Side-chain replacements in an antibody against a GIY-YIG domain protein

The target, a GIY-YIG domain-containing protein from Desulfovibrionaceae: MFKQKNWPFTGKSGTEYTLGIFAKTRPIPEYGGVYILAYTHPRGHRAGFKVNVLYIGKTRNFRKELENPPQADRLWEGNWNCIYLLRIDEPERRKEVLADLVAGNEISCQ

The starting antibody Fv: VH: QVQLVQSGAEVKKPGASVKVSCKAFGYTLDDNLLHWVRQAPGQGLEWVGWIDPLFNETNYAQKFQGRVTMTRDTSISTAYMELSRLRSDDTAVYYCARETDLGLGFDIWGQGTMVTVSS VL: DIQMTQSPSSVSASVGDRVTIACRASESININLNWYQQRPGKAPQLLIYAAKILESGVPSRFSGSGSGTDFTLTINSLQPEDFATYYCQQLARRPATFGGGTKLEIK

Predicted starting complex, target first:
């Protein structure tokens, strides 16, 4: 049973960011920050989960952004099921965190 | 350990309303979407709608729009489904079911509540 | 709405048999297909999700396969407790829709 409310992602800087987990089917908060779109699933009979990152972005408003997410065809092909959110109210901080996460993580195209 | 417990069977007349409760044990109600699914006697499963208890937001199947209301009281870990203007073809077992944290299926189901609508 | 078609509607089999149940979606749902088992008088129980991933506690004699529109549930070496009704379900698009069910009966 998946019981995680949060998931850690590490940027290229080594900074660990703790993002909140939402199934894509859930209503999304209207605040802004950095988001990760992924296919997350259990690792078979082993403990733990695999997070296949499909897209990383930033926005002033998660709900407005994710009504029409970027790269919709890529998300469909990648079996997108989860949204990871980090609230960041400052625009310059969003840019910094986004750059760090994009540089530090593999983003799947398939 | 984790379970959903529903209110008892109901017998109603056509035109009445019914309110079924679904109490969560062993997890925080706010953490997951909660679905309502019904099954008429001898028939398959039919989706009614969902509620997100955290945001108190709902989505209903078109067939039930205007007749169903889904609510919750997080202080007692309980969700509710109310169906109004009952007809005999609303006779069914009504289940609440939890969607997984990853949105990949309904992993916990209530025991079901039989609602019988007869004159 | 995405229509889910199950076949057969019922099947008779003996303990030890291999049984395959089919489910077809009216449009591509990628891998967003779940299987539920419902024993008489009980609520459905999640068996398989994402087409082929077994829910915790589900015996390995159950397996799922498929993607796109065509999916199968296979039960190897049928056991007495497997006599139940099986439903497929898509969660790719709203509204969530179920197949009509396949009743598995003892021969």
């Amino acid at each position: 049973m998946f019981k995680q409310k949060n998931w850690p992602f590490t940027g290229k800087s080594g900074t660990e960011y703790t993002l909140g987990i939402f199934a894509k089917t859930r209503p999304i908060p209207e605040y802004g920050g950095v988001y990760i779109l992924a296919y997350t699933h259990p690792r078979g009979h082993r403990a733990g989960f695999k997070v296949n990152v499909l897209y990383i972005g930033k926005t002033r408003n998660f709900r407005k952004e994710l009504e029409n997410p970027p790269q919709a065809d890529r998300l469909w092909e990648g079996n997108w099921n989860c949204i990871y959110l980090l609230r960041i109210d400052e625009p310059e901080r969003r840019k910094e965190v986004l750059a760090d996460l994009v540089a530090g993580n593999e983003i799947s195209c398939q | 350990q984790v379970q959903l417990v529903q209110s008892g069977a109901e017998v109603k007349k056509p035109g009445a309303s019914v309110k079924v409760s679904c109490k969560a044990f062993g997890y925080t109600l706010d953490d997951n979407l909660l679905h309502w699914v019904r099954q008429a006697p001898g028939q398959g499963l039919e989706w009614v709608g969902w509620i997100d208890p955290l945001f108190n937001e709902t989505n209903y199947a078109q067939k039930f729009q205007g007749r169903v209301t889904m609510t919750r009281d997080t202080s007692i870990s309980t969700a509710y489904m109310e169906l109004s203007r009952l007809r005999s073809d609303d006779t069914a077992v009504y289940y609440c079911a939890r969607e997984t944290d990853l949105g990949l299926g309904f992993d916990i189901w209530g025991q079901g509540t039989m609602v019988t609508v007869s004159s | 709405d995405i229509q889910m078609t199950q076949s057969p509607s019922s099947v008779s089999a003996s303990v030890g048999d291999r049984v395959t149940i089919a489910c077809r979606a009216s449009e591509s749902i990628n891998i967003n297909l779940n299987w539920y088992q419902q024993r008489p008088g009980k609520a459905p129980q999640l068996l398989i999700y994402a087409a082929k991933i077994l829910e915790s506690g589900v015996p390995s004699r159950f397996s799922g396969s498929g993607s796109g529109t065509d999916f199968t549930l296979t039960i190897n070496s049928l056991q007495p407790e497997d006599f139940a009704t099986y439903y497929c379900q898509q969660l790719a698009r709203r509204p969530a829709t179920f197949g009509g069910g396949t009743k598995l009966e003892i021969k």

Residues are numbered sequentially along each chain, not by an antibody scheme. Every structure and every change in binding described here is predicted, and none is measured.

In the starting model, the heavy chain gathers around the target loop carrying Thr25, Arg26 and Pro27. Its acidic side chains pair with target Lys5, Arg26 and Arg63, while its CDR-H3 loop reaches target Phe2, Thr40, Phe49 and Asn81. The light chain lies against target Tyr39, Trp76 and Asn79 and also reaches Thr25. Each mutant is made from, and compared with, the best design so far, called the template.

Problem. What is the predicted binding consequence of heavy-chain Asp30Trp with Asp52Ile?

Solution. Decline, and a large one. In the template, heavy-chain Asp30 in CDR-H1 makes a backbone hydrogen bond to target Arg26, while Asp52 in CDR-H2 forms a salt bridge with that arginine and rests against target Pro27. The mutant cannot be placed reliably on the target, so its contacts are unknown. Removing negative charge around an arginine is a plausible cause, though the effects of the two replacements cannot be separated. Neither is kept.

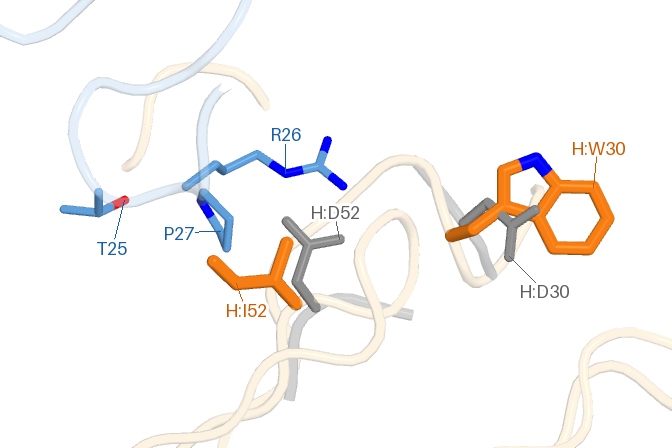
Heavy-chain Asp30Trp and Asp52Ile are laid onto the template's pose near target Thr25, Arg26 and Pro27, with old side chains gray, new ones orange and target residues blue. The close-ups each come from a single predicted structure, whose polar contacts are dashed; the description keeps to bonds found in a majority of the models.

Problem. Are light-chain Asn30Arg and Asn32Phe together a predicted gain, loss or wash?

Solution. A gain. Both positions lie in CDR-L1. Light-chain Asn30 already leans on target Trp76 and hydrogen-bonds to its backbone and to target Asn79. The longer arginine keeps these contacts and extends to target Glu77, touching it and bonding to its backbone. Light-chain Asn32 only grazes Trp76, whereas phenylalanine settles against target Asn79 and Asn81. Elsewhere, heavy-chain Asp101 gains a hydrogen bond to the backbone of target Gln4, and heavy-chain Arg98 comes near the like charge of target Lys3. Broader coverage probably explains the gain, but this mutant alone cannot divide the credit. Both replacements enter the template.

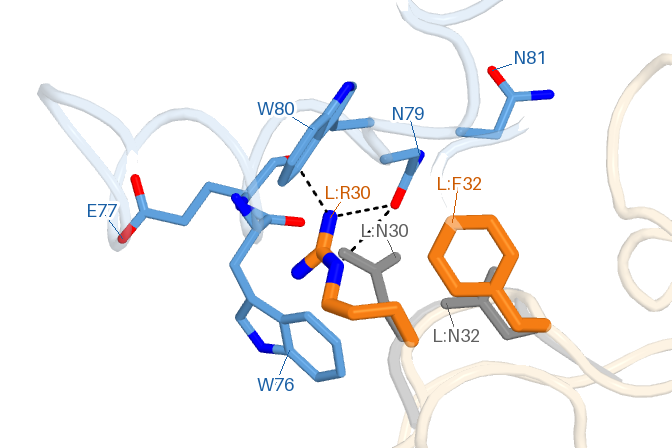
Light-chain Asn30Arg and Asn32Phe are shown with target Trp76, Glu77, Asn79, Trp80 and Asn81.

Problem. How do heavy-chain Gly103Ile and light-chain Arg94Val change affinity for the target?

Solution. They are predicted to lower it sharply. Heavy-chain Gly103 in CDR-H3 just brushes target Ala23 and Thr25, and isoleucine there presses against target Lys24, Thr25 and Asn81. Light-chain Arg94 in CDR-L3 touches Thr25 and hydrogen-bonds to its backbone, while valine finds no lasting contact. Heavy-chain Asp101 also loses its bond to target Gln4, and light-chain Arg93 leaves target Trp76. The isoleucine may crowd the loop, or the valine may be too short to cover Thr25. The template stays as it is.

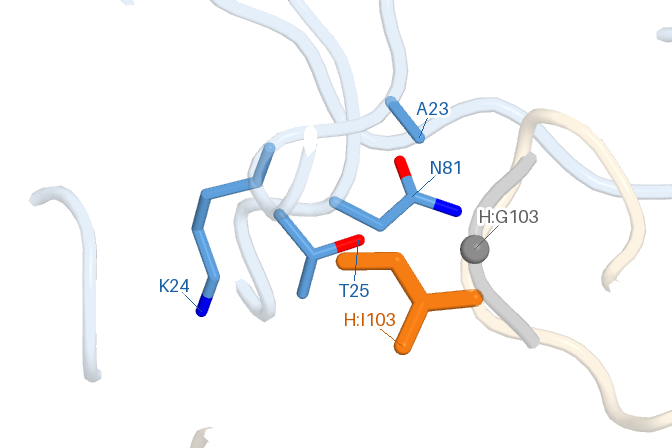
Heavy-chain Gly103Ile is shown with target Ala23, Lys24, Thr25 and Asn81.

Problem. Does light-chain Ile53Phe disrupt association with the target, promote it or leave it alone?

Solution. It promotes the modelled association. Light-chain Ile53 in CDR-L2 scarcely reaches target Tyr39 and His41, but phenylalanine lies against target His41 and Pro42. A flat aromatic ring suits the rings of histidine and proline, and its extra length probably closes a gap. Phe53 joins the template.

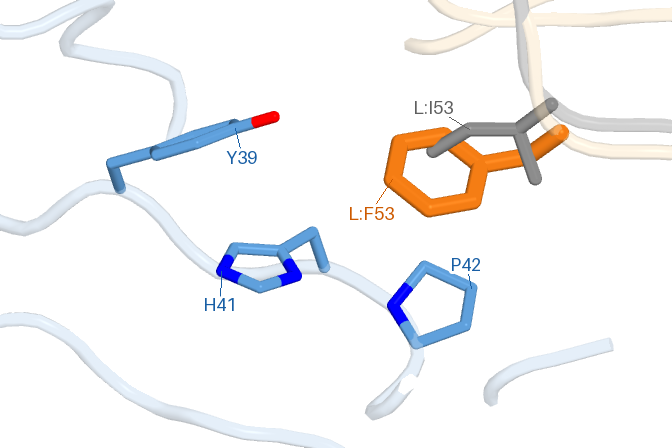
Light-chain Ile53Phe is shown with target Tyr39, His41 and Pro42.

Problem. What is the likely effect of light-chain Arg30Lys with Arg93Lys?

Solution. A loss in predicted binding. Light-chain Lys30 still touches target Trp76 and Glu77 and bonds to the Glu77 backbone, but it lacks arginine's hydrogen bonds to the Trp76 backbone and to target Asn79. At light-chain position 93 in CDR-L3, lysine rests on Trp76 as arginine does. Keeping the charge is evidently not enough. The visible changes are at position 30, yet either lysine could be responsible, and neither is carried forward.

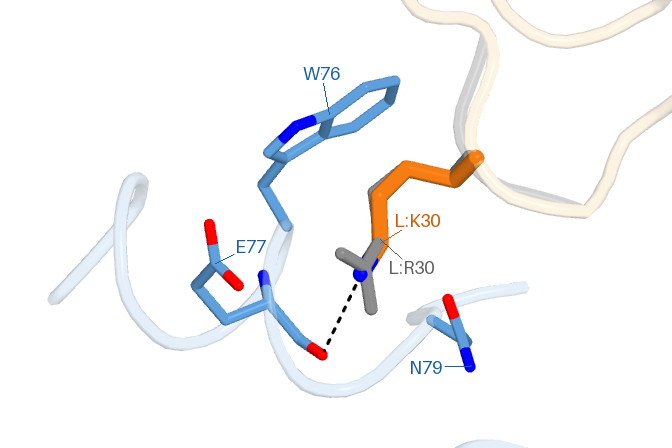
Light-chain Arg30Lys is shown with target Trp76, Glu77 and Asn79.

Problem. With heavy-chain Asp52Glu and light-chain Ile31Tyr, would the complex be more or less stable?

Solution. Far less stable, by prediction. In the template, heavy-chain Asp52 pairs with target Arg26 beside Pro27, and light-chain Ile31 in CDR-L1 fits against target Tyr39 and Asn79. No trustworthy binding arrangement emerges for the mutant. Glutamate keeps the charge but carries it farther out, and tyrosine is much bulkier than isoleucine, so either may spoil a close fit. The template is unchanged.

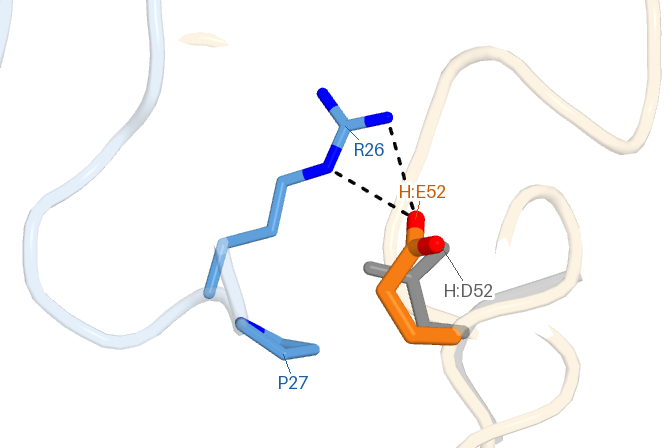
Heavy-chain Asp52Glu is shown with target Arg26 and Pro27.

Problem. What verdict describes the computed binding consequence of heavy-chain Leu33Trp?

Solution. Decline, by a wide margin. Heavy-chain Leu33 in CDR-H1 sits against target Thr25 and Arg26, in the middle of the site. With tryptophan there, the antibody's position on the target becomes uncertain. The likely reading is that a space suited to leucine cannot take an indole ring. Leu33 stays.

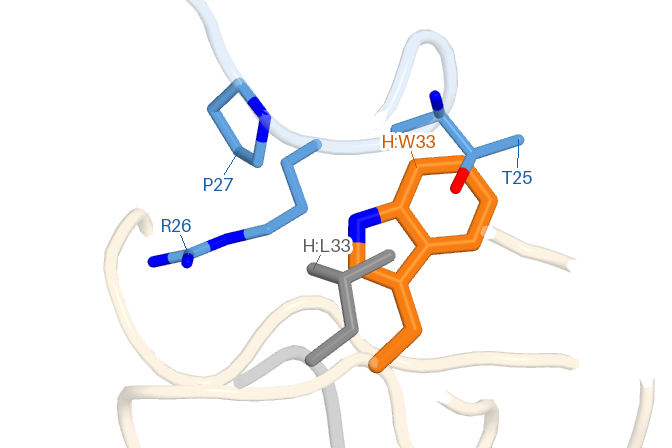
Heavy-chain Leu33Trp is shown with target Thr25, Arg26 and Pro27.

Problem. A quick check on heavy-chain Asp31Glu with Leu104Ala: gain, loss or wash?

Solution. A predicted wash. Heavy-chain Glu31 in CDR-H1 does what aspartate does, lying against target Lys5, forming a salt bridge with it and making a backbone hydrogen bond to target Arg26. Heavy-chain Leu104 in CDR-H3 only skims target Thr40 and Asn81, and alanine holds no steady contact. The backbone bonds from heavy-chain Asp30 to target Arg26 and from heavy-chain Leu102 to target Asn81 disappear without evident net cost. The flexible lysine probably accommodates a longer acid, and Leu104 seems to have little to lose. The template is retained.

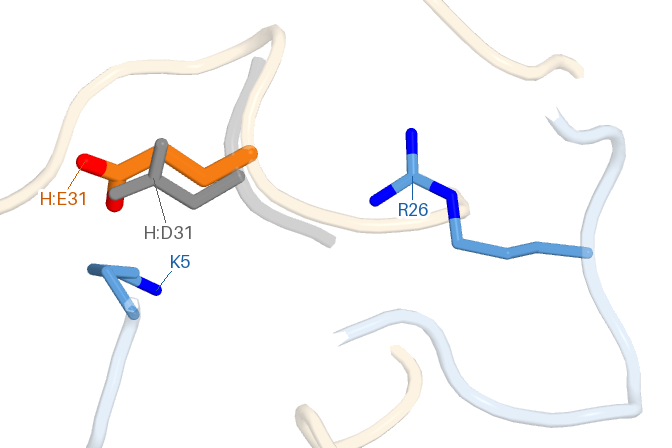
Heavy-chain Asp31Glu is shown with target Lys5 and Arg26.

Problem. How does light-chain Phe32Thr change affinity for the target?

Solution. It is expected to lower it. Light-chain Phe32 covers target Asn79 and Asn81, whereas the small threonine makes no persistent contact. Nearby, light-chain Arg30 loses its hydrogen bond to the backbone of target Trp76. This single replacement suggests that the ring supplies useful packing and may steady the rest of CDR-L1. Phe32 remains.

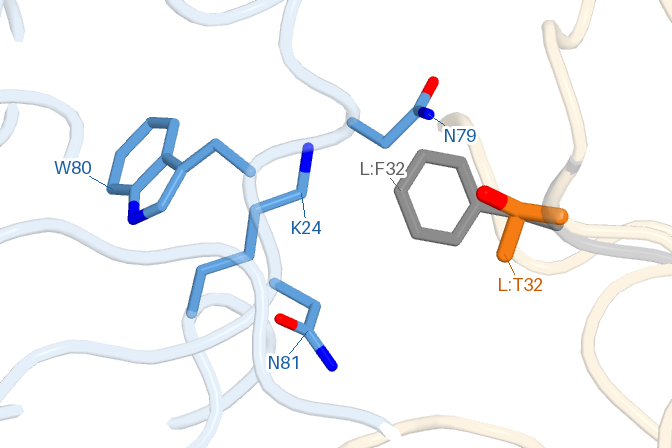
Light-chain Phe32Thr is shown with target Lys24, Asn79, Trp80 and Asn81.

Problem. Does light-chain Arg30Asn disrupt association with the target, promote it or leave it alone?

Solution. Predicted association is essentially unaffected. The restored asparagine still touches target Trp76 and bonds to its backbone, while the contacts with target Glu77 and Asn79 go. Arginine's extra reach therefore seems to add little, which points to light-chain Phe32 as the main source of their earlier joint gain. Asparagine and arginine share the Trp76 backbone bond that lysine lacks, so that bond may matter, although lysine appears only alongside another replacement. With no gain from reverting, the template keeps Arg30.

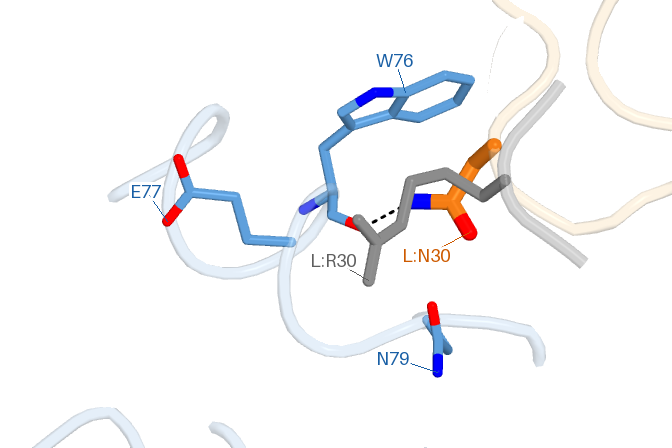
Light-chain Arg30Asn is shown with target Trp76, Glu77 and Asn79.

Problem. What is the likely effect of heavy-chain Gly103Asp?

Solution. A large loss in computed binding. Heavy-chain Gly103 makes only glancing contact with target Ala23 and Thr25, yet the aspartate mutant has no dependable placement on the target. Together with the isoleucine mutant, this suggests that glycine is valuable for its small size or backbone freedom, letting CDR-H3 lie close to the target. Gly103 is kept.

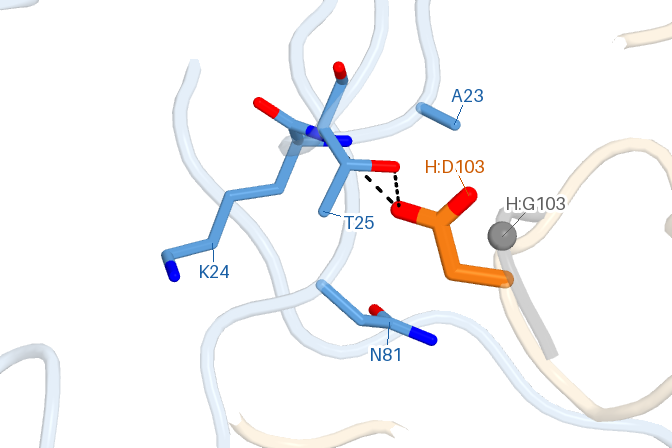
Heavy-chain Gly103Asp is shown with target Ala23, Lys24, Thr25 and Asn81.

Problem. If light-chain Phe53His and Arg94Glu go into the binder, is the complex more or less stable?

Solution. The modelled complex is much less stable. Light-chain His53 keeps phenylalanine's contact with target Pro42 but loses target His41. Light-chain Glu94 gives up arginine's hydrogen bond to the backbone of target Thr25 and gains nothing steady in return. The smaller, more polar ring may pack less well, and the acid may be a poor neighbor for Thr25, but their shares of the loss are unknown. Both are left out.

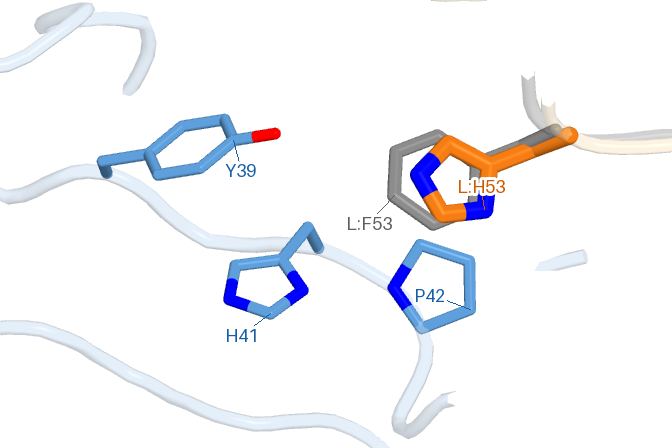
Light-chain Phe53His is shown with target Tyr39, His41 and Pro42.

Problem. What does light-chain Arg94Trp do to predicted binding?

Solution. Improvement. Arginine's hydrogen bond to the backbone of target Thr25 gives way to tryptophan packing against that residue. The gain comes even though light-chain Ile31 parts from target Tyr39 and light-chain Arg93 from target Trp76. Neither the positive charge nor the hydrogen bond appears essential at position 94. What probably counts is reaching Thr25, which arginine and tryptophan do and valine and glutamate do not. Trp94 enters the template.

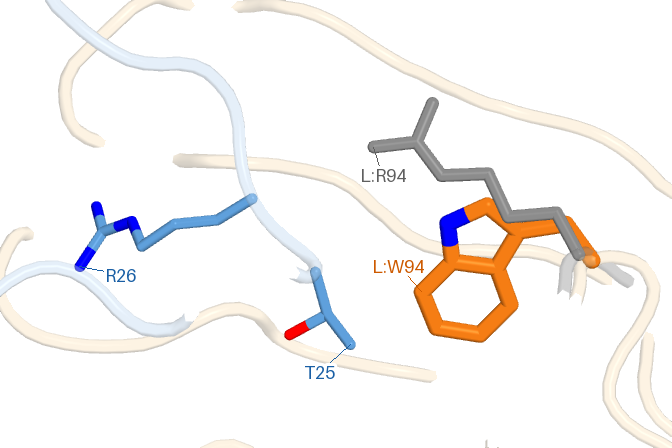
Light-chain Arg94Trp is shown with target Thr25 and Arg26.

Problem. How does heavy-chain Leu33Asp change affinity for the target?

Solution. It greatly lowers the predicted affinity. Heavy-chain Leu33 lies along target Arg26, so an acid might seem a natural partner, but the mutant yields no convincing bound structure. Arg26 already pairs with heavy-chain Asp52, and another carboxylate may only trade nonpolar packing for a costly buried charge. Since tryptophan also fares badly, the position seems to need both moderate size and hydrophobic character. The template keeps leucine.

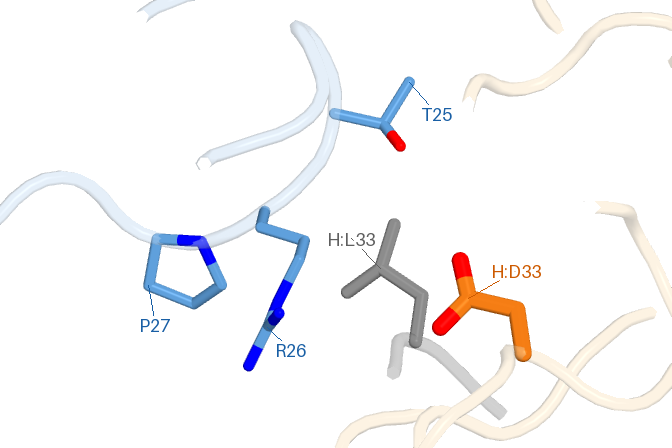
Heavy-chain Leu33Asp is shown with target Thr25, Arg26 and Pro27.

Problem. Do heavy-chain Asp30Pro and Leu102Pro alter association with the target?

Solution. Yes, predicted association is severely disrupted. Heavy-chain Asp30 makes a backbone hydrogen bond to target Arg26. Heavy-chain Leu102 in CDR-H3 nestles among target Phe2, Thr40, Phe49 and Cys82 and makes a backbone hydrogen bond to target Asn81. The mutant's placement is too uncertain for its contacts to be read. Proline restricts the backbone and has no amide hydrogen, so it could distort either loop, and at position 102 it also removes a well-surrounded leucine. Neither replacement can be blamed alone, and neither is adopted.

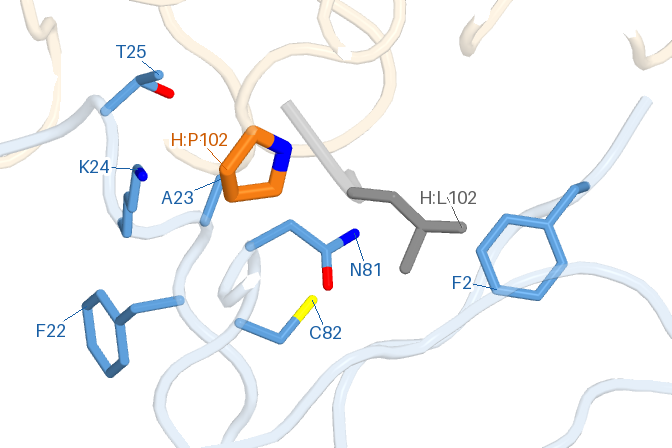
Heavy-chain Leu102Pro is laid onto the template's pose among target Phe2, Phe22, Ala23, Lys24, Thr25, Asn81 and Cys82.

The best design overall carries light-chain Asn30Arg, Asn32Phe, Ile53Phe and Arg94Trp, with the heavy chain unchanged. It is predicted to bind far better than the start, and its interface is modelled with confidence.

Its sequence: VH: QVQLVQSGAEVKKPGASVKVSCKAFGYTLDDNLLHWVRQAPGQGLEWVGWIDPLFNETNYAQKFQGRVTMTRDTSISTAYMELSRLRSDDTAVYYCARETDLGLGFDIWGQGTMVTVSS VL: DIQMTQSPSSVSASVGDRVTIACRASESIRIFLNWYQQRPGKAPQLLIYAAKFLESGVPSRFSGSGSGTDFTLTINSLQPEDFATYYCQQLARWPATFGGGTKLEIK

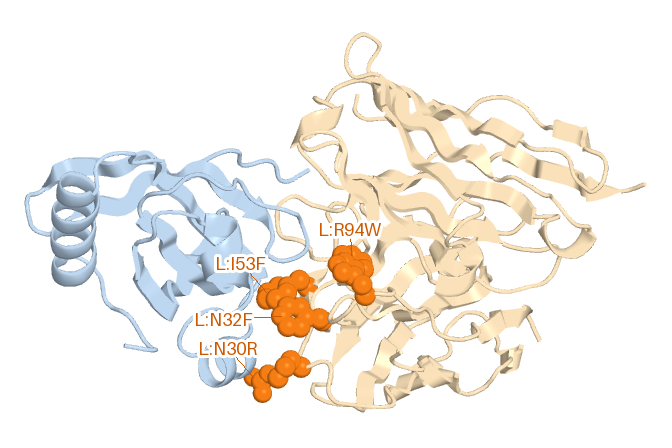
The whole final complex is shown with the target pale blue, the binder pale orange and the side chains that differ from the start as orange spheres.

Against this target, the predictions favor a closely fitted heavy chain around target Thr25, Arg26 and Pro27. The clearest preferences are for a medium hydrophobic side chain at heavy-chain position 33 and glycine at 103. Paired replacements also support, less directly, keeping heavy-chain Asp52 opposite target Arg26 and heavy-chain Leu102 in its largely nonpolar patch, while either acid appears to serve at heavy-chain position 31 opposite target Lys5. Heavy-chain Trp50, Phe55, Glu57 and Glu99 contact the same target loop, but no mutant tests them.

On the light chain, the predictions favor aromatic side chains that reach the target surface: Phe32 by target Asn79, Phe53 on target His41 and Pro42, and Trp94 on target Thr25. Light-chain position 30 accepts arginine or asparagine, both of which bond to the backbone of target Trp76.

The predictions argue against great bulk or an acid at heavy-chain position 33, an added side chain at heavy-chain 103, and side chains that lose touch with the target at light-chain 32 or 94. They also disfavor prolines placed together at heavy-chain 30 and 102, and lysines placed together at light-chain 30 and 93.